# Reshaping a minibinder against a Dam-replacing domain protein

The target, a Dam-replacing domain protein from Hyphomicrobiales (possibly just one domain of it): MEIKLVNAEGWLKDVYHCLLRIGKNEFSLSDVYGFEAELSKKYPNNNHVREKIRQQLQRLRDIGQIEFLGGGTYCLK

The starting design, a helical minibinder of 89 residues: SLRRLRLIFRLMRQLYQLINQLRQQAQGNPQAQQRVEKVAKAVSKLLDAVGKGEKQQQIDKKANKVEDEAGKLADDAYKQIQAIVDELL

This is the structural model for those sequences.
Amino acid sequence: MEIKLVNAEGWLKDVYHCLLRIGKNEFSLSDVYGFEAELSKKYPNNNHVREKIRQQLQRLRDIGQIEFLGGGTYCLK
Amino acid sequence: SLRRLRLIFRLMRQLYQLINQLRQQAQGNPQAQQRVEKVAKAVSKLLDAVGKGEKQQQIDKKANKVEDEAGKLADDAYKQIQAIVDELL
């Protein structure tokens, strides 16, 4: 089943791409949620898009691509 | 793999750093802004295709579109320089 592997890495790549499109080095969770409708359309079987977004932000932090500044604020590294 | 993923993210960030520099340079020039936004749109479509794991043929097509739009931006700059040189004594 190839779809499972594409979805796992696809979500991480898509969320990171959204962060770059914000156009700011420092951004809020609200900024990232602005992509919810787009991501829901791209992944129509996921009914918990905001939760998935937060999960990917944690993964991006863990691999060193972003930093959590606290209070729902983040920055690109 | 994690190393490949980190490389892809680094390249994506570098592309957007360049796009943002071009946006900044185009401020006050609506035609230049429009040209830069066409490059940005082509880059976004390319990066979406890479993220989805589309076939190499589709990725190549989108990469050609980026090159085409970037070439139009460069041609506009060249024509502007040429016009000034033609006016010189």

The site is mostly helical. Target Leu12, Tyr16, Leu20, Leu60 and Ile63 form a hydrophobic surface, bordered by polar residues including Lys13, Asp14, His17, Arg21 and Lys42. The binder lays helix 1 across this surface, while helix 2 meets the polar edge around target His17 and Lys42.

Every structure and every effect on binding described here comes from computation rather than measurement. Each trial makes one or more swaps in the parent sequence, meaning the best design so far, and is compared with it.

## Trial 1: Y16E

Binder Tyr16, on helix 1, hydrogen-bonds to target His17 and lies against His17, Leu20 and Arg21. Swapping it for glutamate is predicted to diminish binding. The variant has no reliable placement on the target. Glutamate could in principle pair with target Arg21, but probably cannot replace the ring's broad contact.

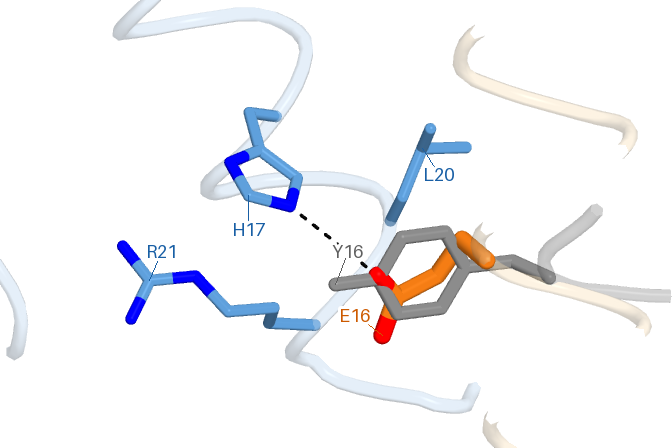
Y16E beside target His17, Leu20 and Arg21, with the old side chain in gray, the new one in orange and target residues in blue. Throughout, dashed lines are the polar contacts of just the one model drawn; a bond that most other predictions lack is treated as absent in the text.

## Trial 2: L5I

Binder Leu5, early in helix 1, rests against target Lys13. Isoleucine here is expected to leave binding essentially unchanged, and the parent sequence stays. Ile5 only grazes target Glu9, Leu12 and Ile63, and binder Lys52 loses contact with target Lys42. The exact shape of this hydrophobic side chain seems to matter little.

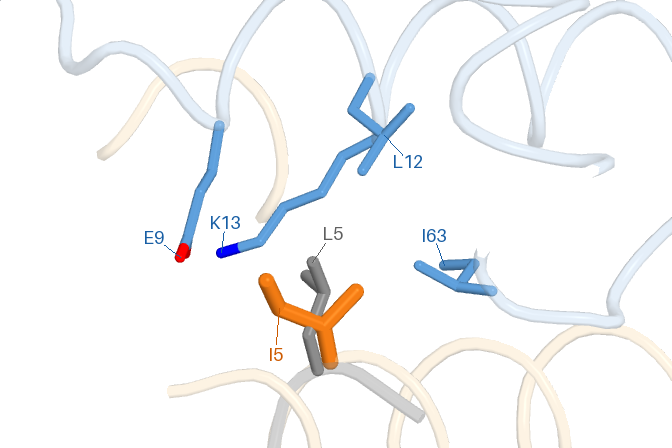
L5I with target Glu9, Leu12, Lys13 and Ile63.

## Trial 3: A77D

Binder Ala77 sits on helix 4 and makes no lasting contact with the target. Aspartate in its place is predicted to boost binding, so A77D joins the parent sequence. Asp77 has no consistent target partner either, which leaves the gain unexplained by contacts.

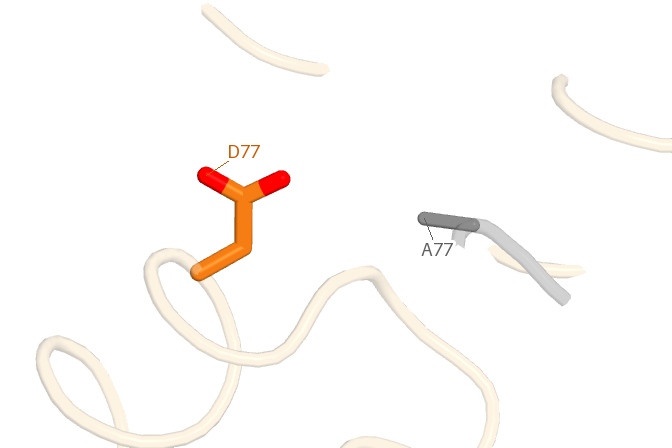
A77D, with the earlier binder superposed on the variant's pose and no target residue near enough to draw.

## Trial 4: R13L + S44Y

On helix 1, binder Arg13 leans on target Leu20 and Leu76 and hydrogen-bonds to Asn25 and the backbone of Lys77. On helix 2, binder Ser44 just brushes target His17 and Arg21. Changing them to leucine and tyrosine, respectively, is expected to hurt badly.

No trustworthy complex emerges. Leucine cannot make arginine's hydrogen bonds, and tyrosine may be too bulky for the serine's place, but the two effects cannot be separated.

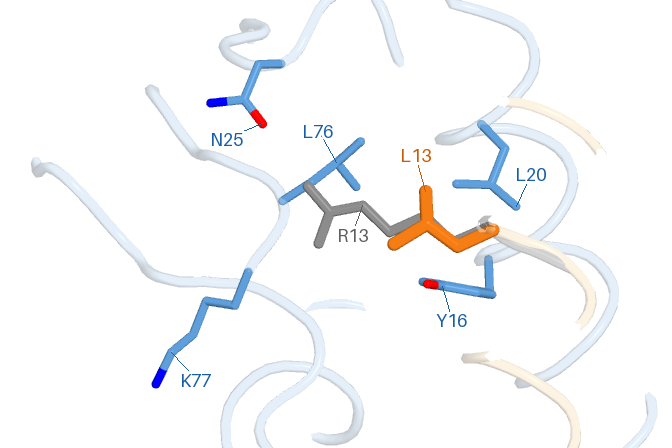
R13L among target Tyr16, Leu20, Asn25, Leu76 and Lys77.

## Trial 5: F9N + K52R

Binder Phe9, on helix 1, nestles among target Leu12, Lys13, Tyr16, Leu60, Ile63 and Gln65, while binder Lys52, on helix 2, touches target Lys42. Asparagine at 9 with arginine at 52 is predicted to diminish binding sharply.

The bound arrangement becomes uncertain. Putting a small amide into a hydrophobic patch looks more damaging than exchanging one positive residue for another, although neither swap is tried alone.

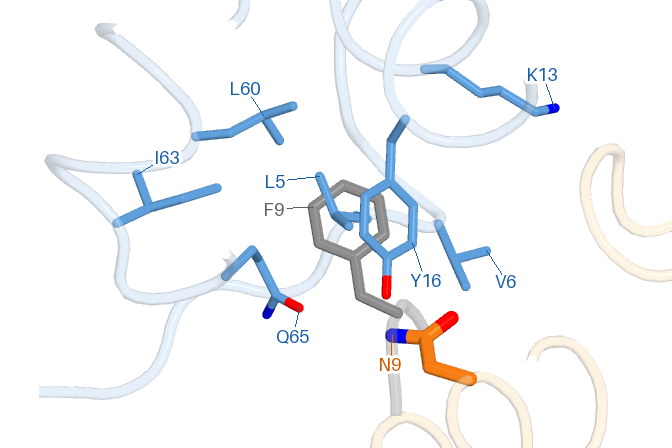
F9N with nearby target residues, including Lys13, Tyr16, Leu60, Ile63 and Gln65.

## Trial 6: L5E + R6F

In the parent sequence, binder Leu5 lightly touches target Leu12 and Lys13, and its neighbour Arg6 hydrogen-bonds to the backbone of target Ile63. Glutamate at 5 and phenylalanine at 6 are together expected to hurt a great deal.

There is no dependable structure to inspect. Phenylalanine has no side-chain donor for that bond, and glutamate brings charge to the edge of a hydrophobic surface, so either could contribute.

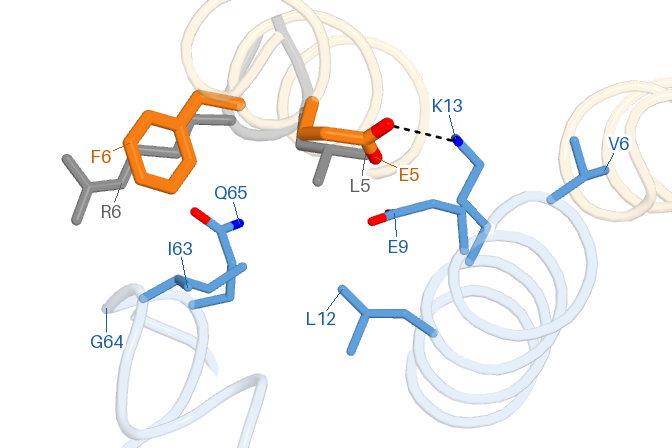
L5E + R6F near target Glu9, Leu12, Lys13, Ile63 and Gln65.

## Trial 7: D48N

Binder Asp48, on helix 2, forms a salt bridge with target Lys42 and also lies near the negative charge of target Asp14. Its neutral counterpart, asparagine, is predicted to boost binding greatly, and the swap is carried forward.

Asn48 hydrogen-bonds to target His17 and, through its backbone, to Lys42. Binder Met12 trades contact with target Tyr16 for Lys13, and the backbone of binder Leu47 bonds to that same lysine. Relief from charge repulsion probably outweighs the lost salt bridge.

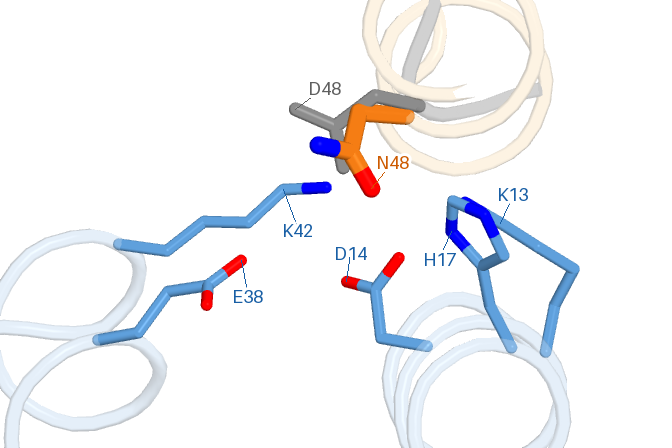
D48N with target Lys13, Asp14, His17, Glu38 and Lys42.

## Trial 8: E87Q

Binder Glu87, near the end of helix 4, has no persistent target contact. Neutralizing it to glutamine is expected to hurt. Gln87 does not engage the target either, so the contacts offer no reason. As in trial 3, the more negative helix 4 fares better, which may reflect an indirect effect.

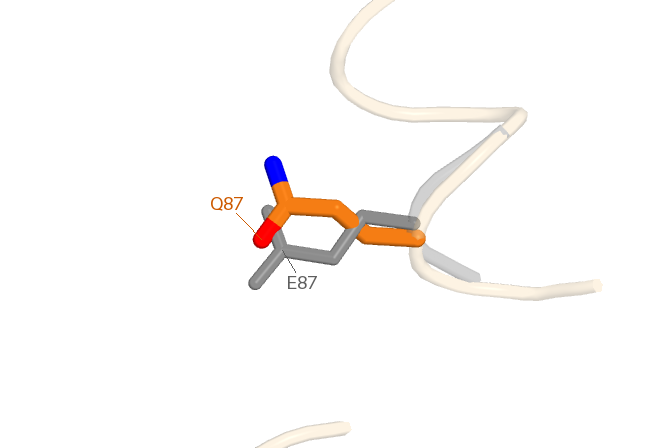
E87Q, with no target residue close enough to show.

## Trial 9: G51S

Binder Gly51, on helix 2, skims target Val6 and Lys13. Giving it a serine side chain is predicted to diminish binding severely.

Ser51 presses on target Lys13 and hydrogen-bonds to Asp14 and Lys42, and binder Leu5 gains contact with target Lys13. However, binder Met12 moves from that lysine back to target Tyr16, and binder Leu47 loses its backbone bond. Even a small side chain may disturb the close approach of helix 2, at a cost the new hydrogen bonds do not repay.

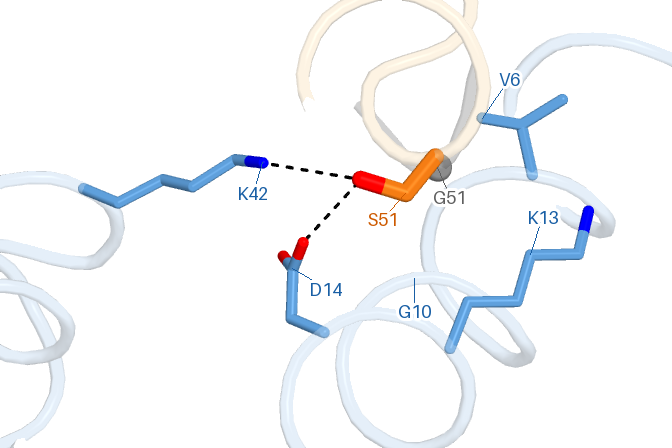
G51S beside target Val6, Gly10, Lys13, Asp14 and Lys42.

## Trial 10: S44A + K52Q

Both swaps lie on helix 2, where binder Ser44 grazes target His17 and Arg21 and binder Lys52 rests against target Lys42. Alanine at 44 with glutamine at 52 is expected to hurt.

Ala44 keeps only a faint touch on target His17, while Gln52 hydrogen-bonds to target Asp14 and Tyr43. Binder Asn48 now bonds to target Lys42 through its side chain instead of its backbone, and binder Met12 and Leu47 let go of target Lys13. These rearrangements may offset the new bonds, but neither swap can be singled out.

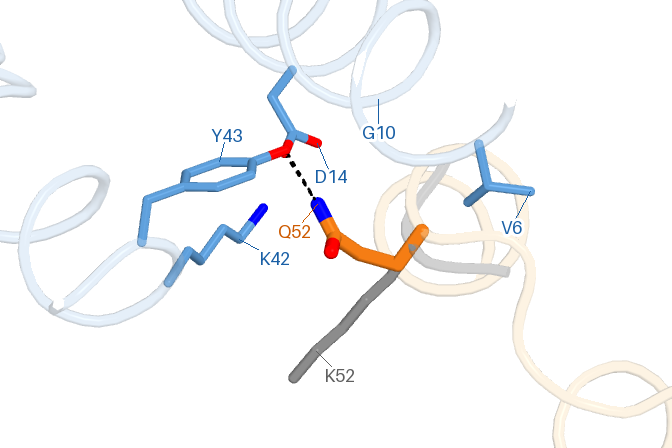
K52Q with target Val6, Gly10, Asp14, Lys42 and Tyr43.

## Trial 11: R6H + G51S

Binder Arg6 now both lies against target Ile63 and bonds to its backbone, and binder Gly51 lightly touches target Val6 and Lys13. The combination of histidine at 6 and serine at 51 is predicted to diminish binding greatly.

His6 preserves both interactions. Ser51 again engages target Lys13, Asp14 and Lys42, while binder Met12 and Leu47 again lose target Lys13. Given trial 9, the serine could account for a loss this large.

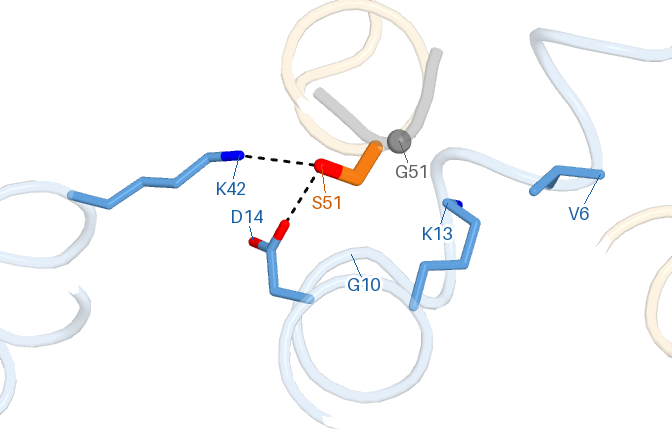
The G51S swap of this pair, near target Lys13, Asp14 and Lys42.

## Trial 12: Y16W

Binder Tyr16 spans target His17, Leu20 and Arg21, with a hydrogen bond to the histidine. A larger aromatic, tryptophan, is expected to hurt severely.

Trp16 keeps the same partners and a bond to target His17, but the binder shifts on the target. Binder Leu5 picks up target Lys13 as binder Met12 and Leu47 lose it. The bigger ring probably fits only by displacing the rest of the interface.

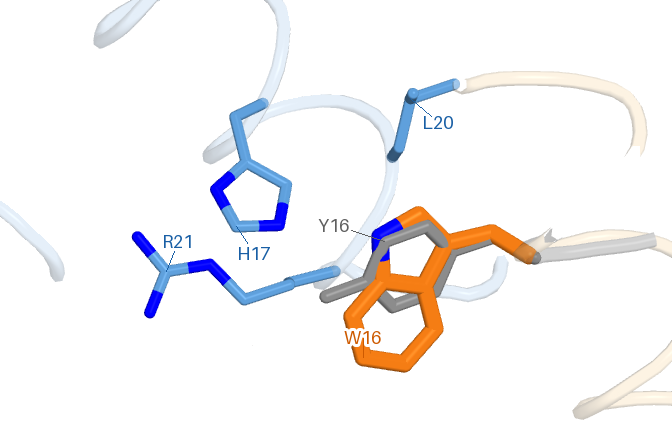
Y16W against target His17, Leu20 and Arg21.

## Trial 13: R6H

Histidine alone replaces binder Arg6, which contacts target Ile63 and hydrogen-bonds to its backbone. The swap is predicted to diminish binding. His6 retains the bond but this time loses the packing, suggesting that arginine's long side chain contributes more than a donor group.

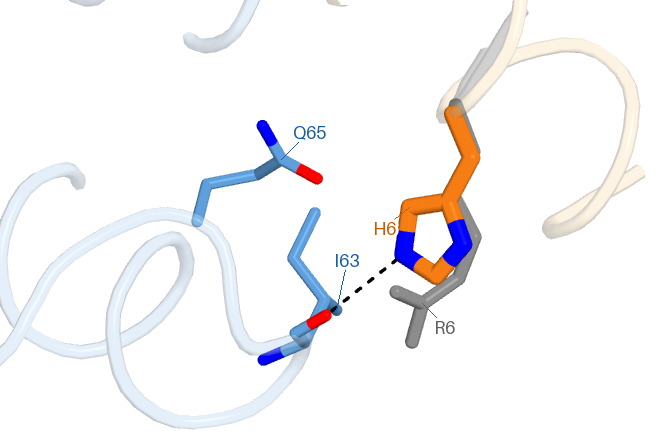
R6H next to target Ile63 and Gln65.

## Trial 14: Y16F

Phenylalanine removes just the hydroxyl from binder Tyr16, the residue that bonds to target His17 and covers His17, Leu20 and Arg21. This is expected to hurt badly.

Phe16 keeps the packing without the hydrogen bond. Binder Met12 and Leu47 lose target Lys13, Met12 moves onto target Tyr16, and binder Leu5 gains the lysine. The hydroxyl's bond likely helps hold helix 1 in register.

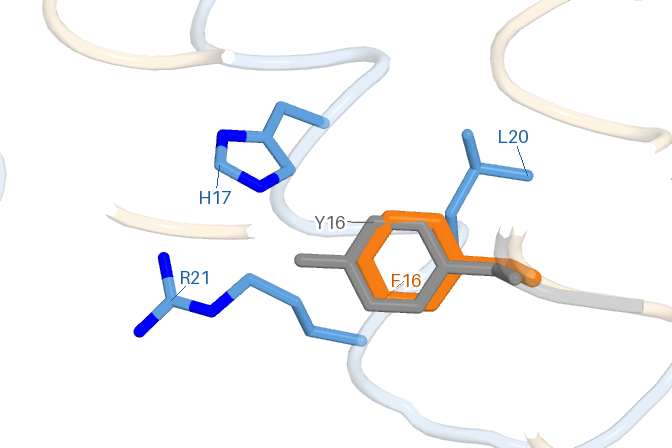
Y16F alongside target His17, Leu20 and Arg21.

## Trial 15: S44A + G51S

Binder Ser44 makes glancing contact with target His17 and Arg21, as binder Gly51 does with target Val6 and Lys13. Swapping them for alanine and serine, respectively, is predicted to diminish binding.

Ala44 brushes target His17, and Ser51 repeats its contacts with target Lys13, Asp14 and Lys42. Target Lys13 again exchanges binder Met12 and Leu47 for Leu5. The loss is smaller than with G51S alone, so alanine may soften the damage, though the contacts do not show how.

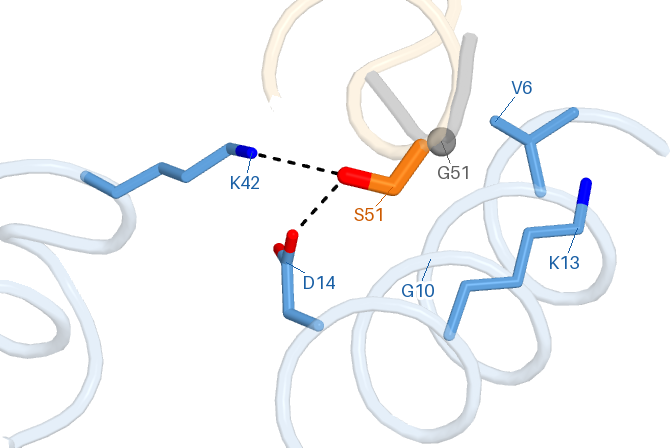
G51S from this pair, with target Val6, Gly10, Lys13, Asp14 and Lys42.

## Trial 16: Y16N

Asparagine takes the place of binder Tyr16, whose partners remain target His17, Leu20 and Arg21. It is expected to hurt greatly, and the binder cannot be placed with any certainty. An amide can form hydrogen bonds, but this one probably lacks both the reach and the surface of tyrosine.

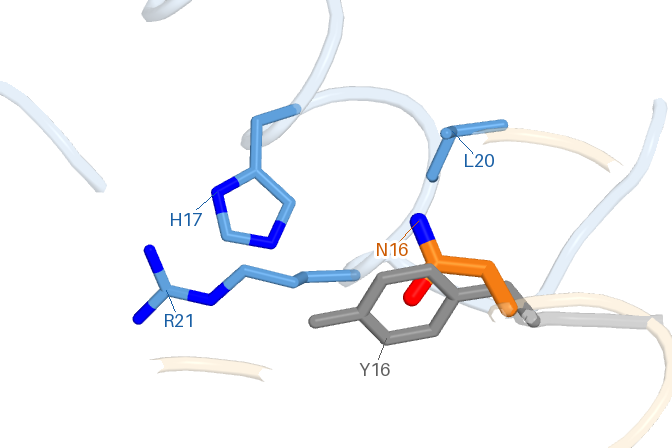
Y16N, with the variant superposed on the earlier design's pose, beside target His17, Leu20 and Arg21.

## Trial 17: M12W + K52Q

Binder Met12, on helix 1, lies across target Lys13, His17 and Leu20, and binder Lys52 touches target Lys42. Tryptophan at 12 with glutamine at 52 is predicted to boost binding, and both swaps are kept.

Trp12 rests on target Lys13 and His17, and Gln52 hydrogen-bonds to target Asp14. Target Lys13 gains contact with binder Leu5 and bonds to the backbone of binder Gly51 instead of Leu47. Binder Arg13 adds packing against target Lys77, while binder Asn48 loses its backbone bond to target Lys42.

A broad ring plausibly suits the neighbouring lysine and histidine. K52Q also appears in the unfavourable trial 10, which points toward the tryptophan, but neither swap is isolated.

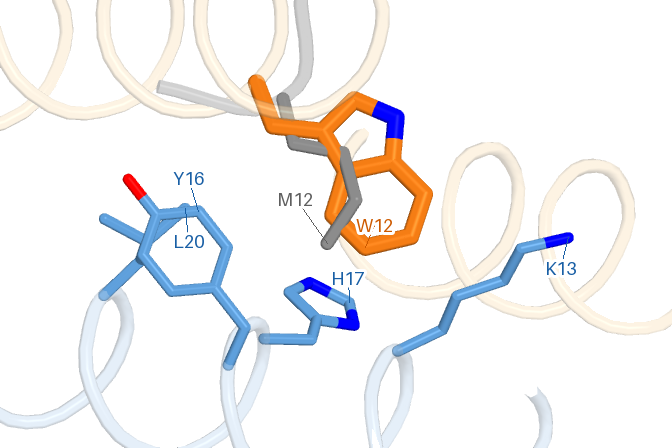
M12W with target Lys13, Tyr16, His17 and Leu20.

## The design with M12W + D48N + K52Q + A77D

The best design carries these four swaps, which together are predicted to boost binding greatly over the start, and its interface is modelled with confidence.

Its sequence: SLRRLRLIFRLWRQLYQLINQLRQQAQGNPQAQQRVEKVAKAVSKLLNAVGQGEKQQQIDKKANKVEDEAGKLADDDYKQIQAIVDELL

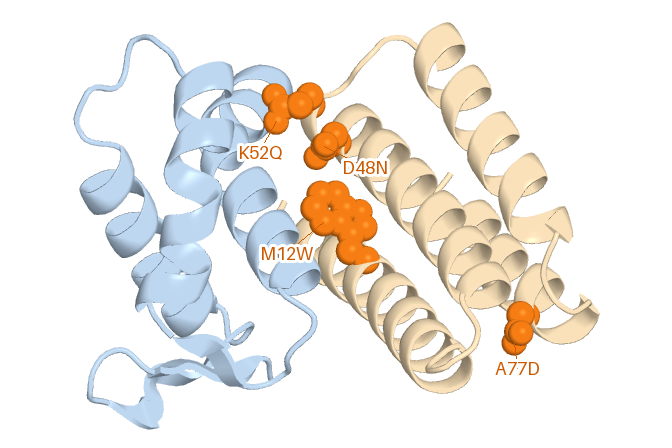
The whole final complex, with the target in pale blue, the binder in pale orange and the side chains that differ from the start as orange spheres.

## What this target wants from a binder

The predictions favor a helix 1 that covers the hydrophobic surface and hydrogen-bonds around its rim. Binder Phe9 sits among target Leu12, Lys13, Tyr16 and Gln65, and binder Trp12 covers target Lys13 and His17. Long hydrogen-bond donors, binder Arg6 and Arg13, reach the target backbone at Ile63 and Lys77, while binder position 5 accepts leucine or isoleucine. The clearest preference is for tyrosine at binder position 16, where ring size and hydroxyl both appear to count. Evidence for positions 9, 12 and 13 comes only from paired swaps.

On helix 2, the predictions favor neutral polar side chains facing target Asp14, His17 and Lys42: asparagine at 48 and, in company with Trp12, glutamine at 52. They prefer glycine to serine at 51. On helix 4 they favor acidic residues at 77 and 87, for reasons the contacts do not reveal.

The models argue against an acid at binder position 48 beside target Asp14, against replacing binder Tyr16, and, less directly, against polar swaps at binder positions 5 and 9. They also discourage adding a side chain where helix 2 runs close to target Lys13, even one that brings new hydrogen bonds.